User: What chemical problem does this site on the bacterial protein YdeP pose for an antibody?

Model: The site is mostly helical and mixes exposed isoleucines, a proline and a methionine with glutamates and lysines. A binder has to cover the greasy side chains while leaving the charged ones with partners or water. Nothing here is measured: every structure and outcome is a computer prediction.

User: Here is the target: MRYIGGKWKAVILIHLIEKKRYNELRKELPMVTERTISLQLKELEEDGLIIRTVHTDKPPLKVEYELTDFGKTLIPLLMNIAQWGKETAEKQDRISVAVGQ

And here is the starting antibody Fv: VH: QVQLVQSGGEVKKPGASVKVSCKASGYDMDFAAMSWVRQAPGQGLEWMGWISPLLREAKYAQKVQGRVSMTIDTHTSTANMELRSLRSDDTAVYYCAKNVLSFSAGKFYASIEVWGQGTTVTVSS VL: DVVMTQSPLSLPVTLGQPASISCRSSQSLLDSAGNNWLSWFQQRPGQSPRRLIYKGSNRASGVPDRFSGSGSGTDFTLKISRVEAEDVGVYYCMQSSQTPDTFGGGTKVEIK

The two are predicted to dock like this:
Amino acid sequence: MRYIGGKWKAVILIHLIEKKRYNELRKELPMVTERTISLQLKELEEDGLIIRTVHTDKPPLKVEYELTDFGKTLIPLLMNIAQWGKETAEKQDRISVAVGQ
Amino acid sequence: QVQLVQSGGEVKKPGASVKVSCKASGYDMDFAAMSWVRQAPGQGLEWMGWISPLLREAKYAQKVQGRVSMTIDTHTSTANMELRSLRSDDTAVYYCAKNVLSFSAGKFYASIEVWGQGTTVTVSS
Amino acid sequence: DVVMTQSPLSLPVTLGQPASISCRSSQSLLDSAGNNWLSWFQQRPGQSPRRLIYKGSNRASGVPDRFSGSGSGTDFTLKISRVEAEDVGVYYCMQSSQTPDTFGGGTKVEIK
């Protein structure tokens, strides 16, 4: 629970299956405030789930995020939870899930 | 660094089957997808399908649907593509290709990143 | 299926001069998050393809900066700012917005 606790941590981790710059992640999560994304990224980094890399070879500074090996171990678990939720929703109200299951 | 090393070339008769193997290293196969793409002599690239252990999904191009099977064995880090009921127009170089999985706009995408060296399959009587 | 149309089919170029390859899709490749699901590959003679550009405009690691991708939606361009002898080969665009993935017909770049 600690590792995926918080409203947006699981969503952030799924979006980081591919390495992304901070601004790219912001564009993909427009419903999440800058303060919230920044705080949850910091907590994910402190918990060893993501790596923050700063590229300083030219301005503006390019900050990238990617999953650690440990963070990658959570992705199959999150996908299993999403698959169970999709199957339950389809039985109850016949709603298609955009995730390609 | 990602490497994809494919099995050697094969000569087959029409009606036979072929299995092309692709040994992967330098990444976690559970976390990515593998595409298969073929190229007939002097022709362009034709996508055959892909398989993703993470998404628990395989999708095949309609032209080969029903004749193709794709598997990944993550214990041995090996992807296999089997094409059955071979015809002369299946003569081609067959590539495995590692995909990057991305989540964007509420769905998953899989795009090709790294290619194997290719396996020539010749189908002749 | 999304149809990918490349032009020109053959592109003879002079060393040191720029080259430009066009790719058009029958449907938009742009998603609602602003990502274009279009890649460019280079296939040198006798070799397997190599990724040059992903998501329309991002240069892949190890690709020289003389290669650039641009465009959005349905119209995309690969540019080589100064063609070198090693740039000979066939260039393909590929969409990964919708299954099945589809390739353009290829553009053969050769030195004249």

With each chain numbered sequentially, and the best design so far serving as the parent, what do heavy-chain L55→I and L101→F do together?

Model: L55, in CDR-H2, grazes target M79, and L101, in CDR-H3, grazes target I17 and E18. Predicted affinity decreases sharply. The candidate has no reliable pose, so neither replacement can be singled out.

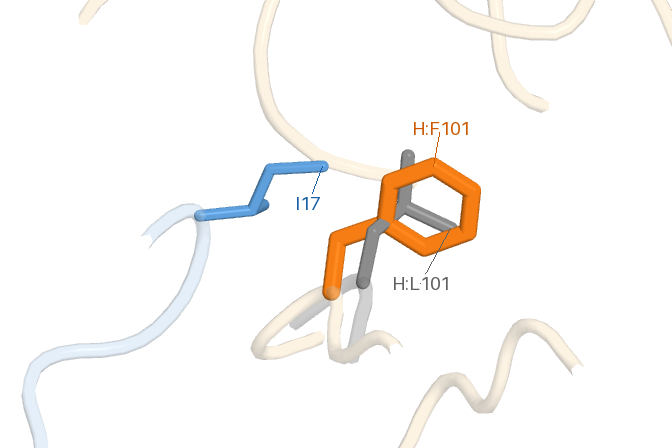
Heavy-chain L101→F near target I17, with the old side chain gray, the new one orange and the target blue. Here and below, any dashes link polar atoms that lie close in one sampled model; only those that persist from model to model count as bonds in the text.

User: What about heavy-chain L55→K alone?

Model: This puts a charge where leucine brushes target M79. The candidate is predicted to bind worse. Its placement is uncertain, but lysine may be a poor neighbor for nonpolar methionine.

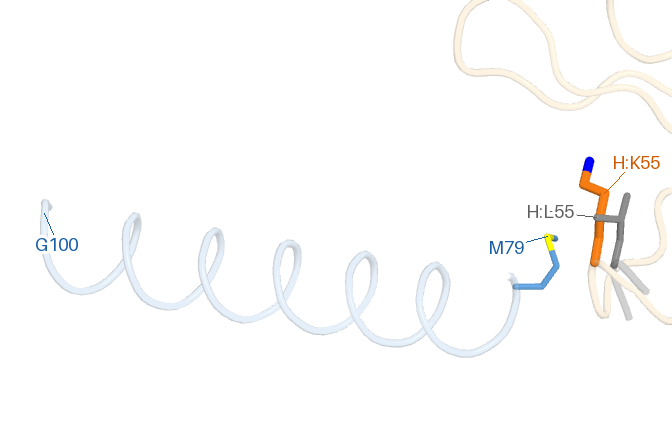
Heavy-chain L55→K with target M79 and G100.

User: And heavy-chain F103→Y?

Model: F103, in CDR-H3, rests against target I14 and H15, and its backbone hydrogen-bonds to target K20. Predicted binding is essentially unchanged, so the parent stays. Tyrosine keeps those contacts and adds a backbone hydrogen bond to target H15, suggesting that the ring fits much as before.

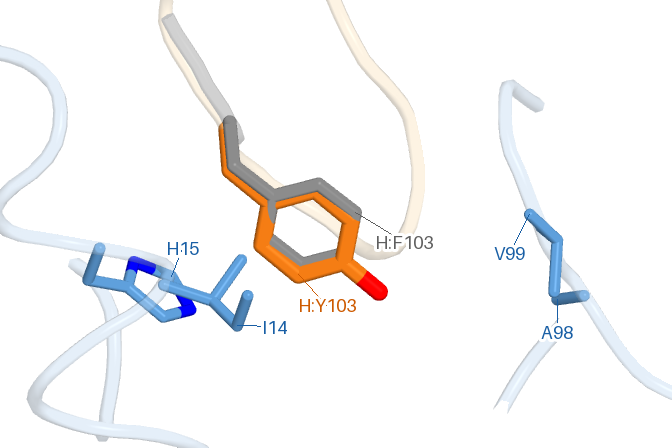
Heavy-chain F103→Y with target I14 and H15.

User: How do heavy-chain S102→K and F108→I fare?

Model: Both lie in CDR-H3, where S102 hydrogen-bonds to target E18 and F108 covers target I17 and M79. The pair is predicted to destabilize the complex greatly. No dependable pose emerges. Lysine may be too long to replace serine's bond despite its complementary charge, and isoleucine offers less surface than phenylalanine.

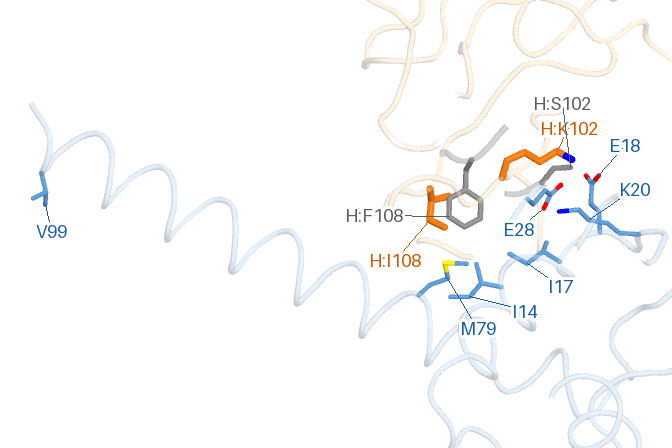
Heavy-chain S102→K and F108→I with target I17, E18 and M79.

User: What if heavy-chain G106→Q accompanies F108→V?

Model: G106, in CDR-H3, makes no lasting target contact, while F108 lies against target I17 and M79. Predicted binding is much weaker. The pose is unresolved; valine may cover too little, or the loop may need glycine's flexibility.

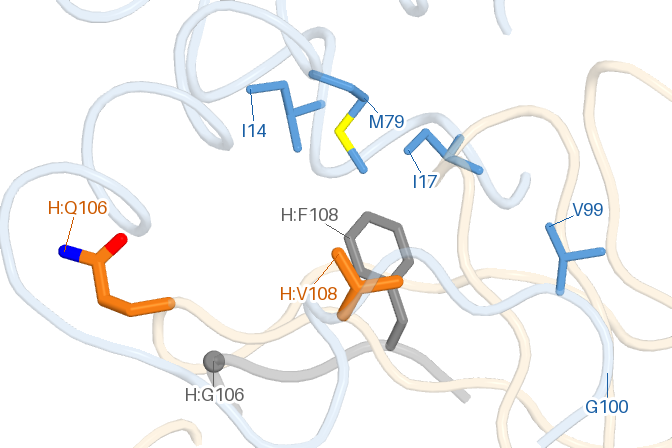
Heavy-chain G106→Q and F108→V with target I14, I17 and M79.

User: What about heavy-chain F31→Y with L54→W?

Model: F31, in CDR-H1, contacts target I17, L67, K72 and I75. L54, in CDR-H2, sits against target I75, P76 and M79. The combination is computed to be unfavorable. Tyrosine retains only target K72, and tryptophan has no stable contact. Lost nonpolar packing is a plausible cause, though both positions lose some.

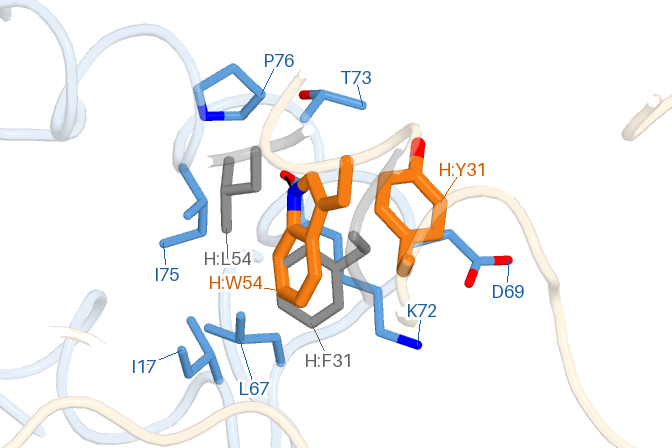
Heavy-chain F31→Y and L54→W with target I17, K72, I75 and P76.

User: How does heavy-chain R56→Y compare?

Model: This CDR-H2 arginine hydrogen-bonds to target N80. Predicted affinity decreases. The geometry is in doubt, but a rigid tyrosine may be unable to reach the amide as flexible arginine does.

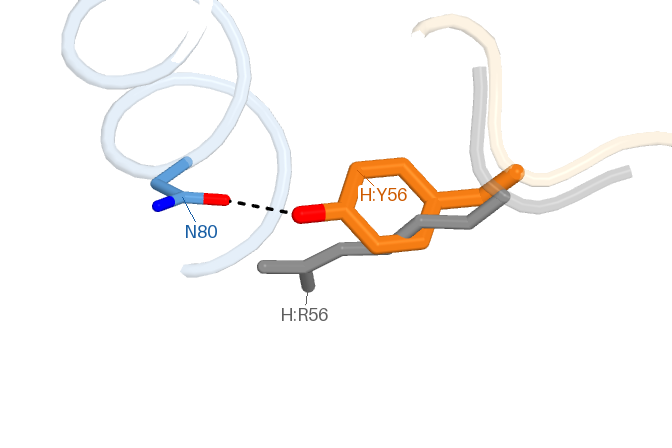
Heavy-chain R56→Y with target N80.

User: And heavy-chain S104→Y?

Model: S104, in CDR-H3, only skims target E28. The candidate is predicted to bind far worse. It has no trustworthy pose, though a large ring could crowd this polar edge of the site.

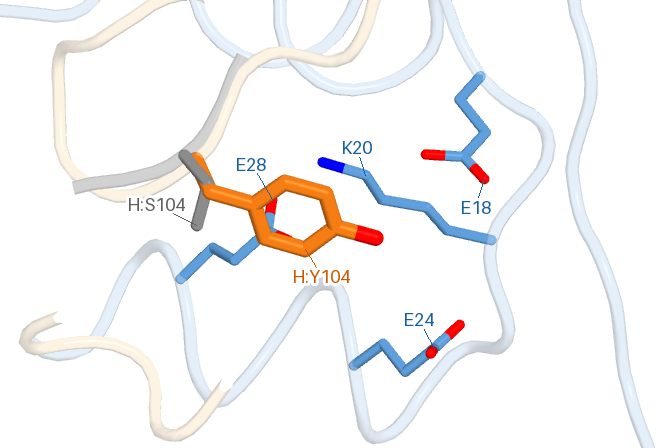
Heavy-chain S104→Y with target E18, K20, E24 and E28.

User: What happens with heavy-chain S102→A and F103→I?

Model: S102 bonds to target E18, while F103 contacts target I14, H15 and K20. The pair is computed to be highly unfavorable. No pose is well defined. Alanine lacks the hydroxyl for that bond and isoleucine branches near the backbone, so either could contribute.

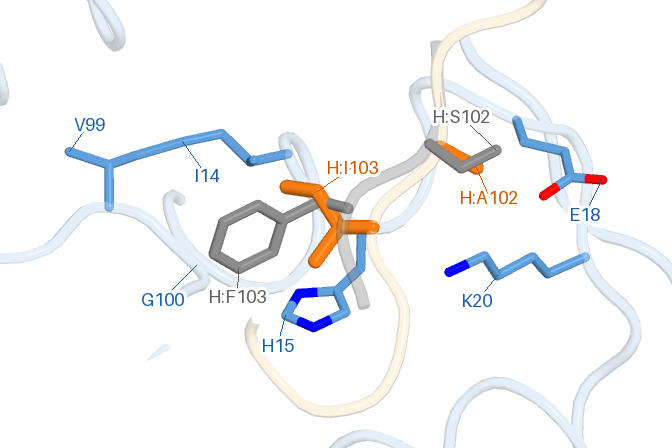
Heavy-chain S102→A and F103→I with target I14, H15, E18 and K20.

User: What about heavy-chain L101→Y with F103→Y?

Model: L101 lightly touches target I17 and E18, and F103 leans on target I14 and H15. Predicted binding is weaker. The pose is uncertain, but F103→Y alone is neutral, so the bulkier residue at heavy-chain 101 is the likelier cause.

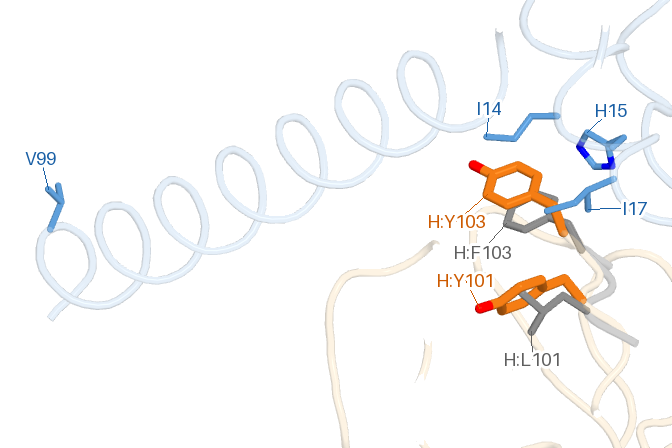
Heavy-chain L101→Y and F103→Y with target I14, H15 and I17.

User: What does heavy-chain F108→N do by itself?

Model: It replaces the ring covering target I17 and M79 with a small amide. This is predicted to destabilize the complex. Without a reliable pose the reason is tentative, but asparagine is a poor match for those greasy side chains.

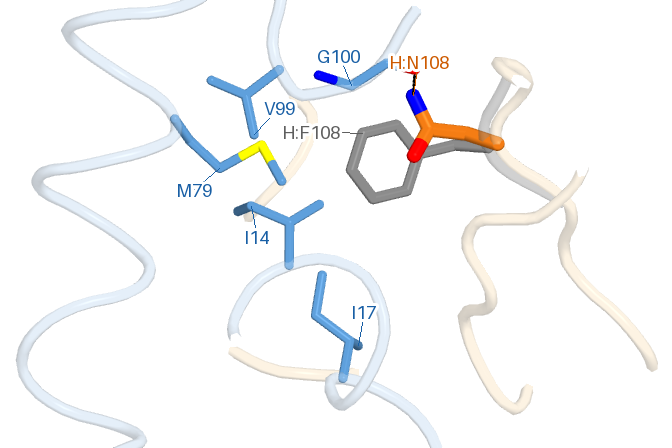
Heavy-chain F108→N with target I14, I17 and M79.

User: And heavy-chain F103→S?

Model: This removes the ring lying against target I14 and H15. Predicted affinity decreases. Serine still touches both, keeps the backbone bond to target K20 and hydrogen-bonds to target H15. Heavy-chain S104 and A105 engage target E28, while heavy-chain F108 trades target I17 for I14. The new contacts apparently cannot make up for the ring's surface and the shifted packing.

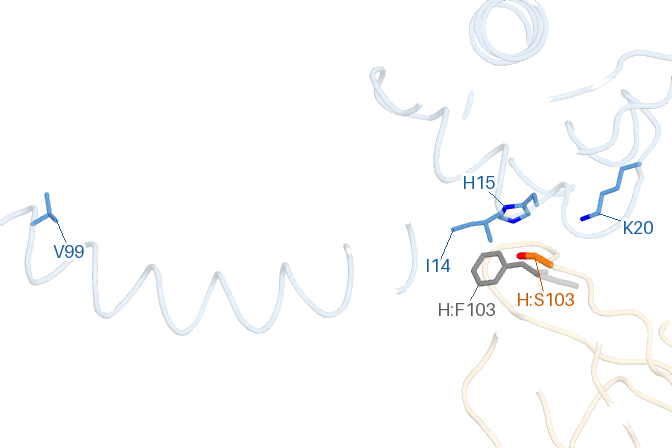
Heavy-chain F103→S with target I14, H15 and K20.

User: How do heavy-chain L54→I and L101→Y fare together?

Model: L54 nestles against target I75, P76 and M79, while L101 brushes target I17 and E18. The candidate is predicted to bind much worse. Its pose is unresolved. Every candidate with a ring at heavy-chain 101 loses ground, but altered branching at heavy-chain 54 could also matter.

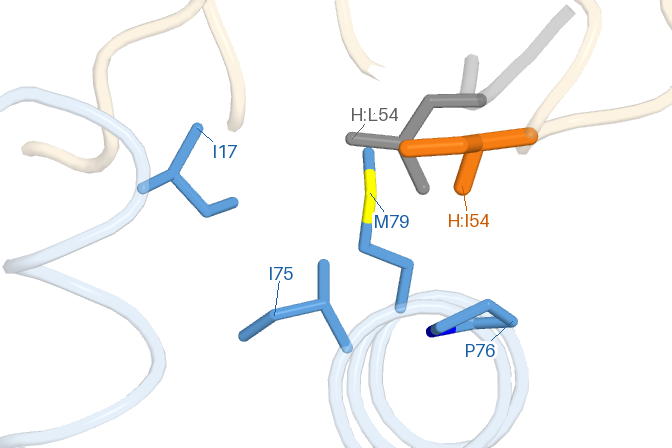
Heavy-chain L54→I with target I75, P76 and M79.

User: What about heavy-chain S104→M with G106→P?

Model: S104 grazes target E28, and G106 has no persistent contact. Predicted affinity decreases steeply. No convincing pose appears. Methionine adds bulk and proline restricts the backbone, either of which could distort CDR-H3.

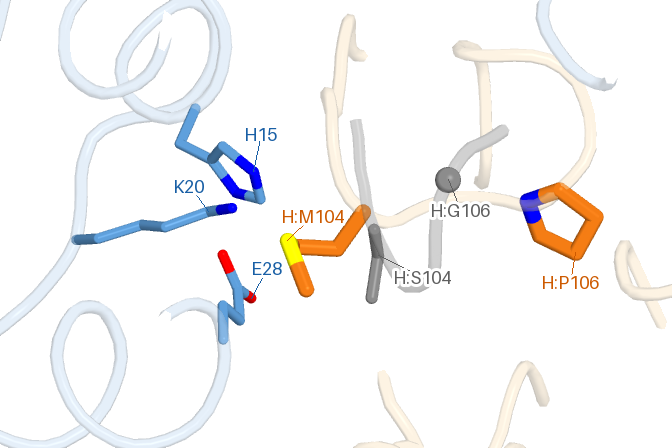
Heavy-chain S104→M and G106→P, laid onto the parent's pose, with target H15, K20 and E28.

User: And heavy-chain F103→N with K107→I?

Model: F103 packs against target I14 and H15, while K107, also in CDR-H3, makes no regular target contact. The pair is computed to be very unfavorable. Placement is uncertain. Losing the ring may hurt, as it seems to with serine, but the lysine's role is not tested separately.

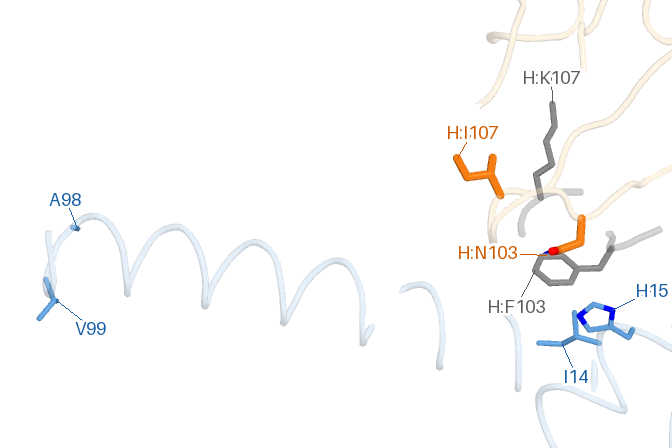
Heavy-chain F103→N and K107→I with target I14 and H15.

User: What do heavy-chain D30→V and F31→Y do?

Model: In CDR-H1, D30 has no stable target contact, and F31 touches target I17, L67, K72 and I75. Predicted binding is stronger, and this candidate becomes the parent. Valine makes no lasting contact either, while tyrosine lies against target K72 and P76. The loop may settle differently, but the contacts do not explain the gain. F31→Y also occurs in the unfavorable pair with L54→W, so it cannot take the credit alone.

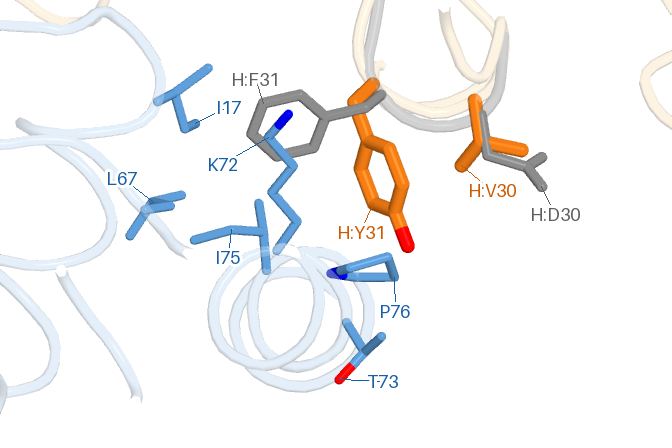
Heavy-chain D30→V and F31→Y with target I17, K72, I75 and P76.

User: What about heavy-chain V100→Q on that parent?

Model: V100, in CDR-H3, rests against target E18. Predicted affinity increases, and the replacement is carried forward. Glutamine keeps that packing and hydrogen-bonds to the backbone of target I17. Its longer, polar side chain probably suits a spot beside a glutamate and an accessible backbone.

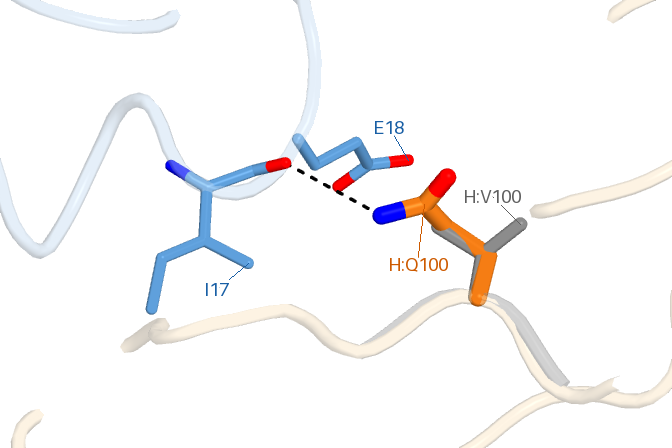
Heavy-chain V100→Q with target I17 and E18.

User: And heavy-chain N99→S with light-chain D31→N?

Model: Neither N99, in CDR-H3, nor D31, in CDR-L1, holds a steady target contact. The pair is predicted to stabilize the complex, and both are kept. The new residues also stay clear of the target. Elsewhere, heavy-chain Y31 gains a hydrogen bond to the backbone of target K72, and the heavy-chain S104 side chain and A105 backbone bond to target E28. Heavy-chain F103 loses a backbone bond to target H15 seen in the parent. The effect looks indirect, perhaps through loop shape or less negative charge near an acidic region, and cannot be assigned to either replacement.

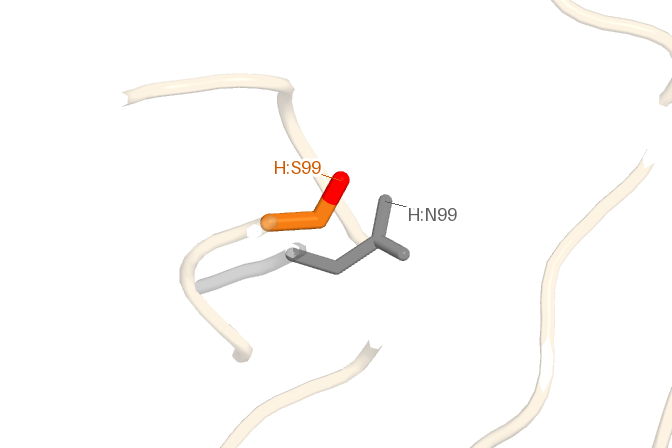
Heavy-chain N99→S, with no target residue close enough to be drawn.

User: Which design comes out best overall?

Model: It carries heavy-chain D30→V, F31→Y, N99→S and V100→Q, plus light-chain D31→N. It is predicted to bind far better than the start, with a confidently modelled interface, although the bond from heavy-chain Q100 to target I17 does not persist in it.

Its sequence is: VH: QVQLVQSGGEVKKPGASVKVSCKASGYDMVYAAMSWVRQAPGQGLEWMGWISPLLREAKYAQKVQGRVSMTIDTHTSTANMELRSLRSDDTAVYYCAKSQLSFSAGKFYASIEVWGQGTTVTVSS VL: DVVMTQSPLSLPVTLGQPASISCRSSQSLLNSAGNNWLSWFQQRPGQSPRRLIYKGSNRASGVPDRFSGSGSGTDFTLKISRVEAEDVGVYYCMQSSQTPDTFGGGTKVEIK

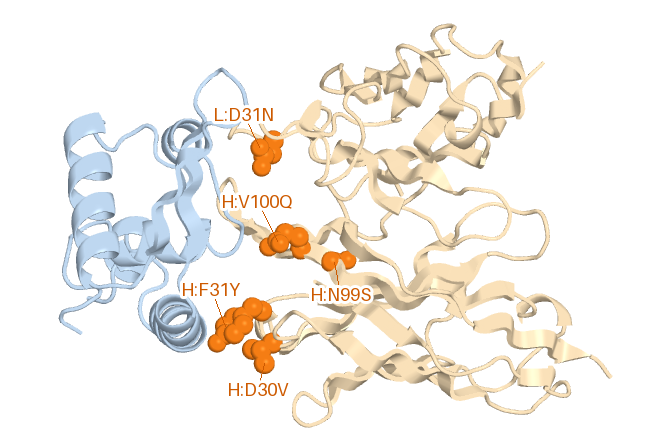
The whole final complex, with the target pale blue, the binder pale orange and side chains that differ from the start as orange spheres.

User: So what does this target want from a binder?

Model: The predictions favor nonpolar cover for its greasy surface: an aromatic ring at heavy-chain 103 against target I14 and H15, phenylalanine at heavy-chain 108 against target I17 and M79, and leucine at heavy-chain 54 against target I75, P76 and M79. Heavy-chain Y31 adds packing on target K72 and P76.

Around that surface they favor polar partners. Target E18 meets heavy-chain Q100 and S102 and forms a salt bridge with light-chain K55. Target E28 takes hydrogen bonds from heavy-chain S104, the heavy-chain A105 backbone and light-chain N35, while target N80 pairs with heavy-chain R56.

On the heavy chain, they disfavor shrinking the rings at 103 and 108, adding bulk at 101 or 104, lysine at 55 and tyrosine at 56. Replacing L54, S102 or G106 also looks risky, though those replacements, like the ones at 101, appear only in pairs. Residues that make no contact still deserve attention, since replacing them can improve predicted binding, probably by repositioning the loops that do.